Biochemist: How does a binder cover a site where greasy and aromatic side chains lie among charged ones on exposed strands? The target is a bacterial DUF3303 domain-containing protein, and the design is a 92-residue minibinder.

The target sequence is MKVLFVEGKNPEPLHQLARQHPYPYRLLHRPEQGLYLLEIWAYGPELETAAMALEGFRSWSFELLEEGLRRP

The starting design is SNEVEEIIKAIEELLEELSDPNLSYDEKKEIFKEIQYLLQELGDYPEEVKKIFEKFFKERGISYSKEYSAAQRFLDLVDVVLGLEVIESYSQ

Predicted complex (target, then binder):
């Protein structure tokens, strides 16, 4: 599973991005720096394109191992 | 096996590095990428992965769900170490 992170100082575009897709997500805040992080539990070129269109935001991703991917 | 033990030790050392107060936000992100890569190497050893997370969360006094997948536990670790507070969440 690949997870997309999008971070920036304005939470409103992150809310809009999250609501455009039916994927699980977390919206997080780092109070010390006034930074917001959107953590979307999906990845694809549509999401990546939408994230890259957000001026002043940074995106990054992980490919995560799920427990259900192990042998039975 | 000796290889599995070496991977576990490497992960634990990287987790210890994350306690350095001089690390920047971006430096922590790079350490997480390395940890994630090493966790994938332990795909055949789910109980060892579970022990790594249990130790980490116990040491920090953080509650976690035993029903969570390894992916969910890793994300909780990222959130904790980066000092992130959940404002909103949505799940199916």
């Amino acid at each position: 599973m690949k997870v997309l992170f999008v971070e920036g100082k304005n939470p409103e575009p992150l809310h809009q991005l999250a609501r455009q897709h039916p994927y699980p997500y977390r919206l997080l805040h780092r109070p010390e720096q006034g930074l917001y992080l959107l953590e979307i539990w999906a990845y694809g070129p549509e999401l990546e394109t939408a994230a890259m269109a957000l001026e002043g935001f940074r995106s990054w991703s992980f490919e995560l191992l799920e427990e259900g991917l192990r042998r039975p | 096996s000796n290889e599995v033990e070496e991977i576990i030790k490497a992960i634990e050392e990287l987790l210890e590095e994350l306690s350095d107060p001089n690390l920047s936000y971006d430096e922590k992100k790079e350490i997480f990428k390395e940890i994630q890569y090493l966790l994938q190497e332990l795909g055949d050893y789910p109980e060892e992965v579970k022990k790594i997370f249990e130790k980490f969360f116990k040491e920090r006094g953080i509650s976690y769900s035993k029903e969570y997948s390894a992916a969910q536990r890793f994300l909780d670790l990222v959130d904790v170490v980066l000092g992130l507070e959940v404002i909103e969440s949505y799940s199916q």

Structural biologist: It has to shield nonpolar surface while giving partners to the polar groups it takes out of water. All structures and binding outcomes here are computer predictions, not measurements. Each mutant is made from the best design so far and compared with it.

Biochemist: What does G to A at position 43 of the binder do?

Structural biologist: This loop glycine only grazes target L65 and R70. The change is predicted to be neutral, so the starting design stays. Alanine rests against L65, apparently adding too little to matter.

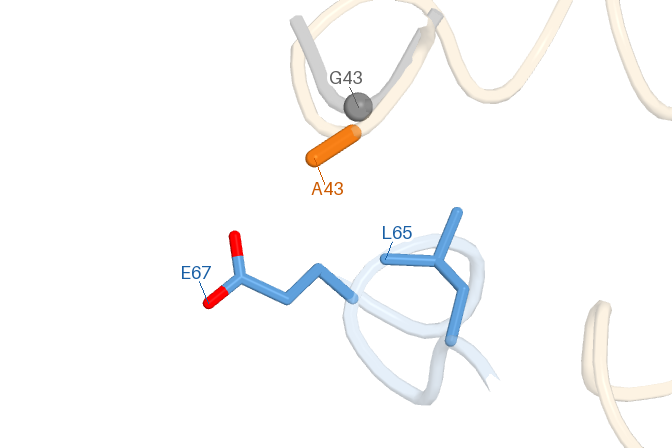
G to A at position 43, with the old residue in gray, the new in orange, and target L65 and E67 in blue. Only one of the repeated predictions is pictured each time, with dashes for its possible hydrogen bonds; the text follows the consensus of the predictions, so the two can differ.

Biochemist: And Y to F at position 25?

Structural biologist: Binder Y25, in helix 2, hydrogen-bonds to target E7 and lies against E7 and R30. The mutant is predicted to bind about equally well and is not kept. Phenylalanine loses those contacts but meets target W60, which may compensate.

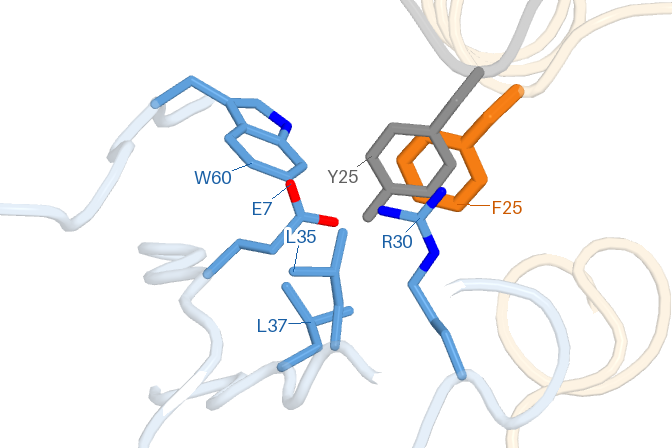
Y to F at position 25, with target E7, R30 and W60.

Biochemist: What about L to M at position 39?

Structural biologist: This helix 2 leucine just brushes target L65. The mutant is expected to be a much stronger binder and becomes the best design so far. Methionine merely skims target L64, so the contacts do not explain the gain.

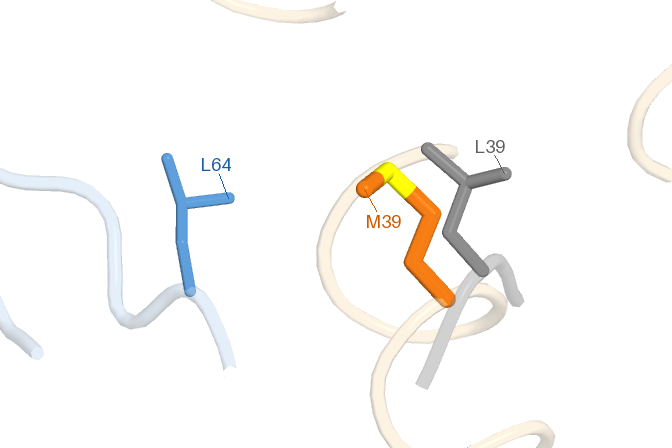
L to M at position 39, beside target L64.

Biochemist: How does K to N at position 50 fare?

Structural biologist: In the design carrying M39, this helix 3 lysine forms a salt bridge with target E67. The change is predicted to diminish binding. Asparagine makes no lasting target contact, probably because it is shorter and uncharged.

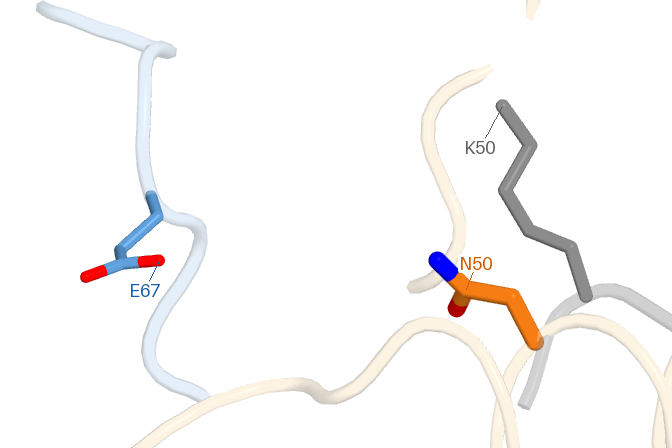
K to N at position 50, with target E67.

Biochemist: And Q to N at position 40?

Structural biologist: This helix 2 glutamine touches target E63 and hydrogen-bonds to its backbone. The change is predicted to be beneficial and is carried forward with M39. Asparagine keeps the bond and meets target L65, while binder Y45 gains packing and a backbone hydrogen bond there. The shorter amide may let this region settle closer.

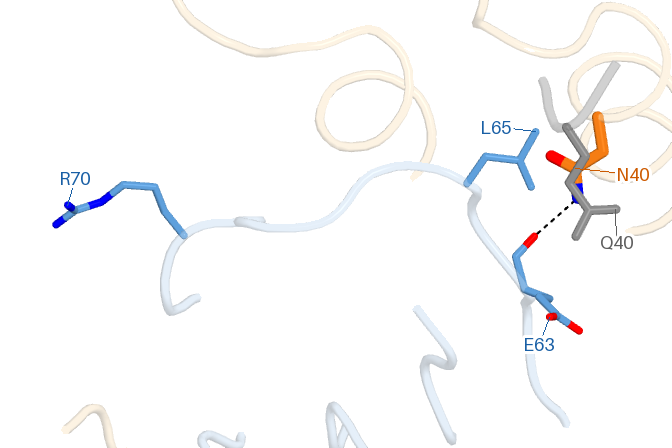
Q to N at position 40, with target E63, L65 and R70.

Biochemist: What happens with D to A at position 79?

Structural biologist: This helix 4 aspartate pairs with target R26, though it also sits near the target's negative E39. The mutant is predicted to bind worse. Alanine hardly reaches target R26 or L28, and binder Y45 lets go of target L65. Losing the salt bridge seems to outweigh any relief from repulsion.

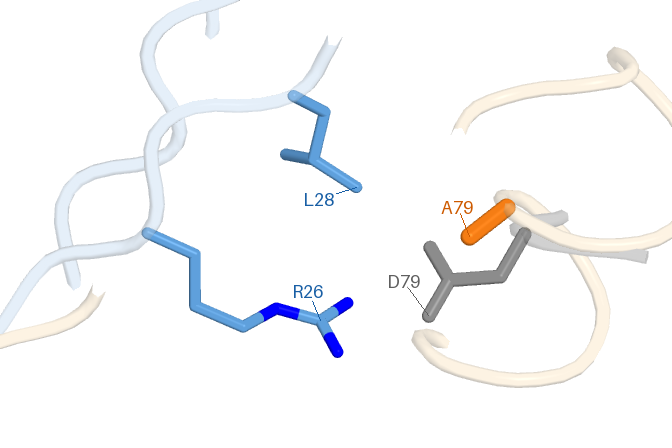
D to A at position 79, with target R26 and L28.

Biochemist: What of L to D at position 84?

Structural biologist: This leucine, on the binder's strand, nestles against target L28 and R30. The change is predicted to be strongly deleterious. Aspartate touches both and even forms a salt bridge with R30, but binder K29 loses its bridge to target E7. Stripping water from a carboxylate beside L28 probably costs more than the new pairing repays.

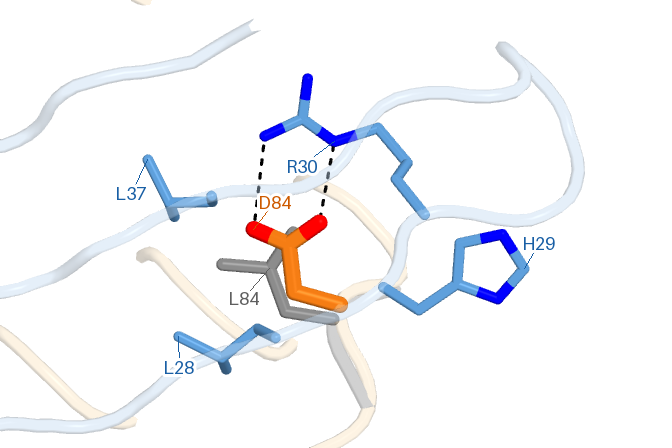
L to D at position 84, with target L28, H29, R30 and L37.

Biochemist: And Y to S at position 25?

Structural biologist: In the best design so far, this tyrosine hydrogen-bonds to target E7 and contacts E7, R30, Q33 and L35. The mutant is expected to be a far weaker binder. Serine makes only glancing contact with target R58, S59 and W60, suggesting that a hydroxyl cannot stand in for the ring.

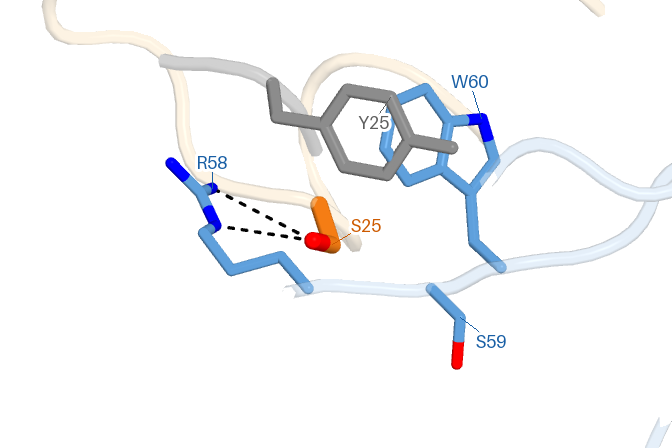
Y to S at position 25, with the old binder overlaid on the new pose near target R58, S59 and W60.

Biochemist: What does K to E at position 33 do?

Structural biologist: This helix 2 lysine lies along target F62 and hydrogen-bonds to the backbone of S61. The mutant is inferior by the score. Glutamate scarcely meets F62, and the likely trouble is that it has a shorter hydrocarbon stem and cannot donate that bond.

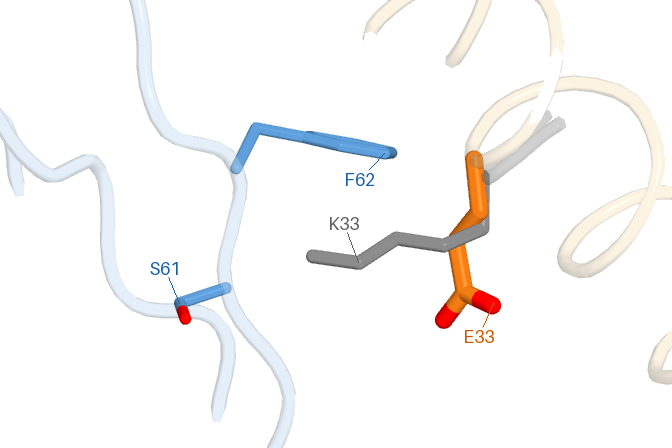
K to E at position 33, with target S61 and F62.

Biochemist: How about Y to R at position 25?

Structural biologist: This replaces the ring lying against target E7, R30, Q33 and L35. The mutant is predicted to bind far worse. No reliable pose emerges, so its contacts cannot be read. Perhaps a flexible, charged chain is a poor substitute for an aromatic ring, even near E7.

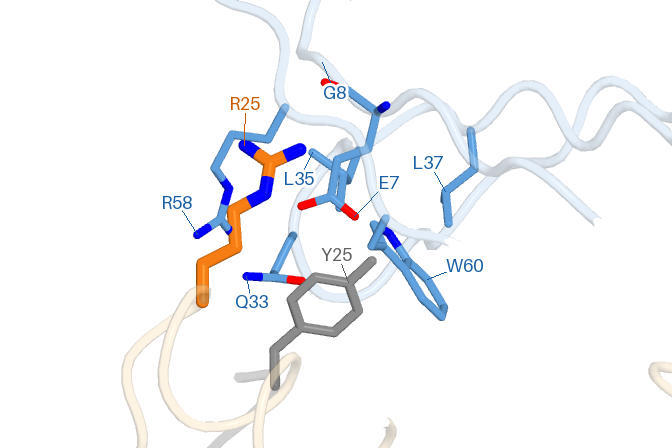
Y to R at position 25, with the mutant overlaid on the earlier design's pose near target E7, Q33 and L35.

Biochemist: And L to Q at position 82?

Structural biologist: This helix 4 leucine hydrogen-bonds through its backbone to target R30. The change is predicted to diminish binding sharply. Glutamine retains that bond, so the local contact offers no explanation. Binder K29 and K33 lose their links to target E7 and S61, which may mean that leucine helps position the helices.

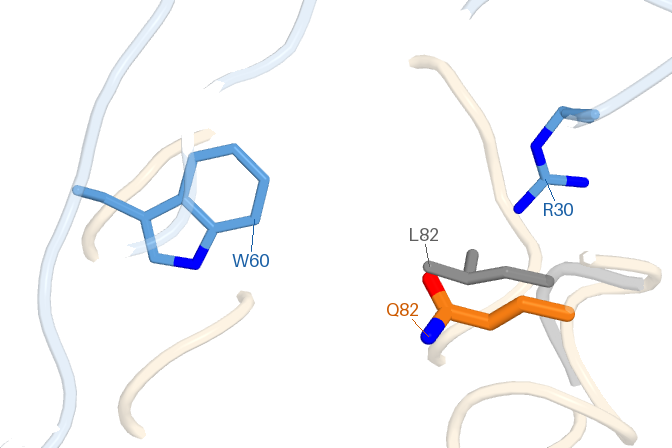
L to Q at position 82, with target R30 and W60.

Biochemist: What comes of F to W at position 74?

Structural biologist: This helix 4 phenylalanine sits against target F62 and L64. The mutant is far inferior by the score. Tryptophan touches the same pair, but binder K33 and N40 lose their hydrogen bonds to the target backbone. The larger ring may push helix 2 out of place.

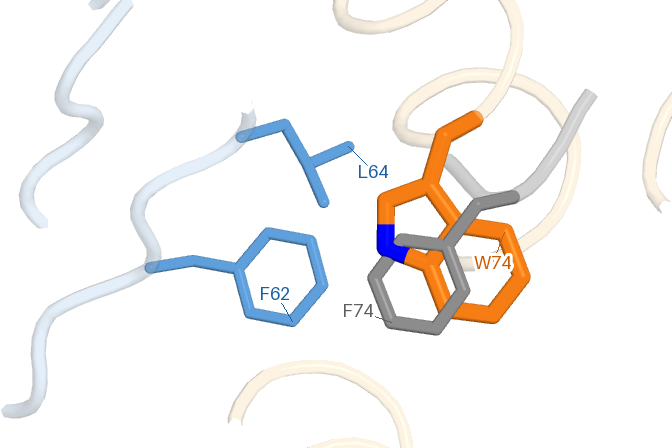
F to W at position 74, with target F62 and L64.

Biochemist: And I to N at position 87?

Structural biologist: This strand isoleucine pairs backbone to backbone with target L27 and contacts L27, L28, H29 and Y36. The mutant is expected to be a weaker binder. Asparagine preserves the backbone bond but loses the packing, so the strand seems to need nonpolar contact as well as pairing.

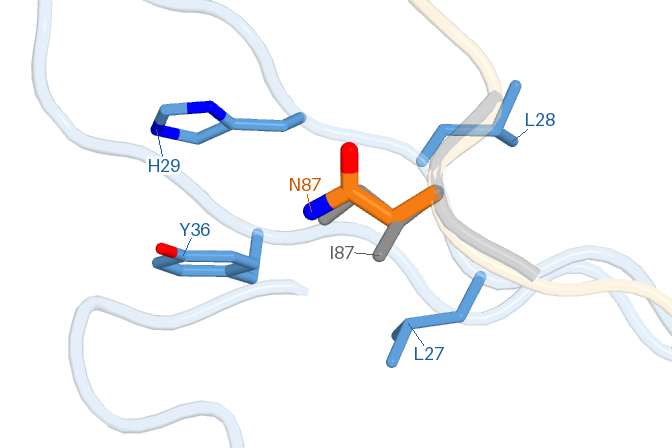
I to N at position 87, with target L27, L28, H29 and Y36.

Biochemist: What about K to E at position 29?

Structural biologist: This helix 2 lysine forms a salt bridge with target E7, leans on W60 and sits near the positive R58. The change is predicted to be highly deleterious. Glutamate keeps the W60 contact and bridges to R58 instead. That is plausibly a poor trade, since binder D26 already pairs with R58, while E7 loses its countercharge.

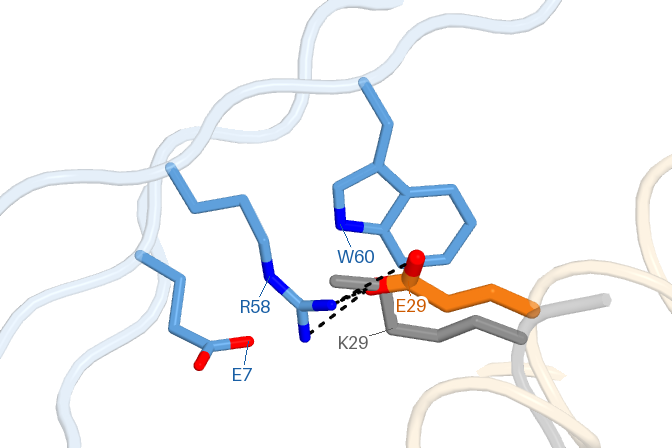
K to E at position 29, with target E7, R58 and W60.

Biochemist: How does Y to R at position 45 fare?

Structural biologist: This loop tyrosine covers target L65 and E66 and hydrogen-bonds to the L65 backbone. The mutant is predicted to bind worse. Arginine finds no stable partner despite the nearby glutamate, suggesting that fit matters more here than opposite charge.

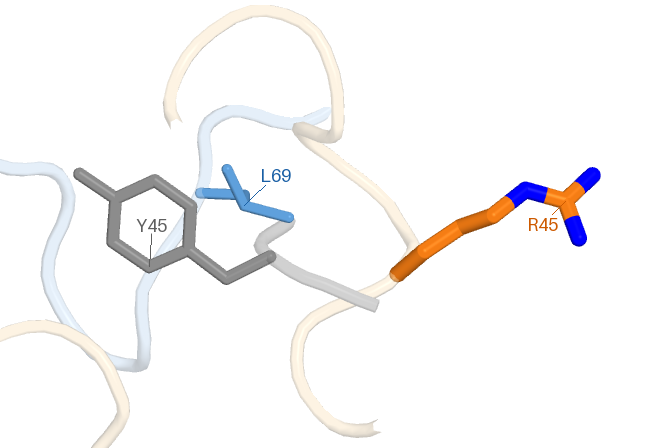
Y to R at position 45, with the old binder overlaid on the new pose near target L69.

Biochemist: And Y to I at position 25?

Structural biologist: The tyrosine again starts out bonded to target E7 and touching R30, Q33 and L35. The change is predicted to diminish binding greatly. Isoleucine reaches only R30, and binder Y45 loses its hold on target L65. Since phenylalanine is tolerated in the starting design, the likely requirement is a broad aromatic ring, beyond simple greasiness.

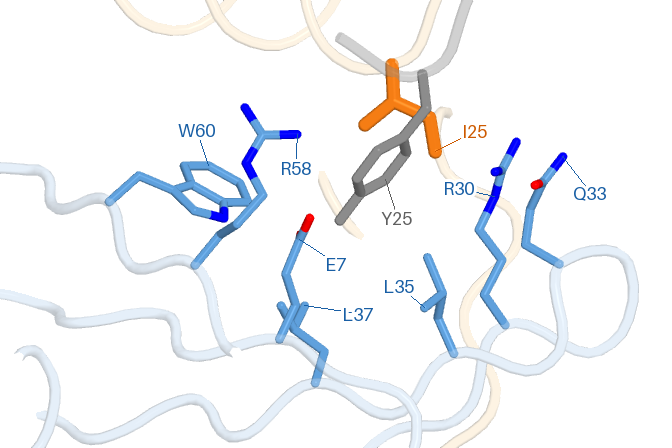
Y to I at position 25, with target E7, R30, Q33 and L35.

Biochemist: Which design comes out best overall?

Structural biologist: The one combining L to M at position 39 with Q to N at position 40, which is predicted to bind far better than the start and has a confidently modelled interface.

Its sequence is SNEVEEIIKAIEELLEELSDPNLSYDEKKEIFKEIQYLMNELGDYPEEVKKIFEKFFKERGISYSKEYSAAQRFLDLVDVVLGLEVIESYSQ

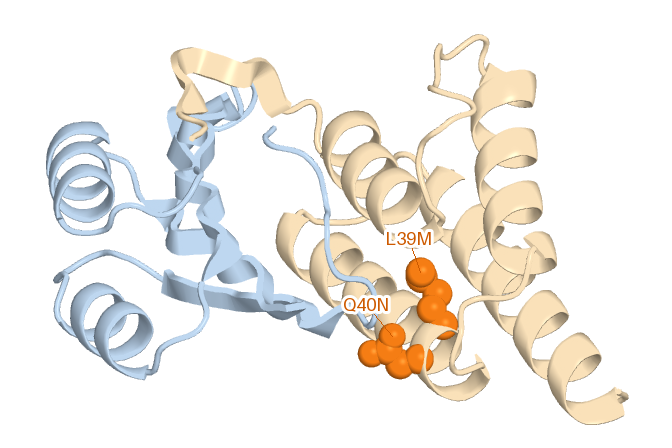
The whole final complex, with the target pale blue, the binder pale orange, and the changed side chains M39 and N40 as orange spheres.

Biochemist: So what does this target want from a binder?

Structural biologist: The predictions favor a strand that pairs with the backbone of target Y25, L27 and H29, carrying nonpolar side chains at binder positions 84 and 87. On the binder's helices they favor an aromatic ring at 25, phenylalanine at 74, methionine at 39 and leucine at 82, although direct contacts do not explain the last two. Binder K33, N40 and Y45 supply hydrogen bonds to the target backbone at S61, E63 and L65. The preferred charges are positive at 29 for target E7 and negative at 79 for target R26. Lysine is also preferred to asparagine at 50, though its salt bridge is absent from the final model.

They disfavor polar replacements for the binder's L82, L84 and I87, extra bulk at 74, loss of the ring at 25 or 45, and charge reversal at 29 or 33. Even a new salt bridge can come with weaker predicted binding when it replaces a nonpolar side chain or an existing charge pair.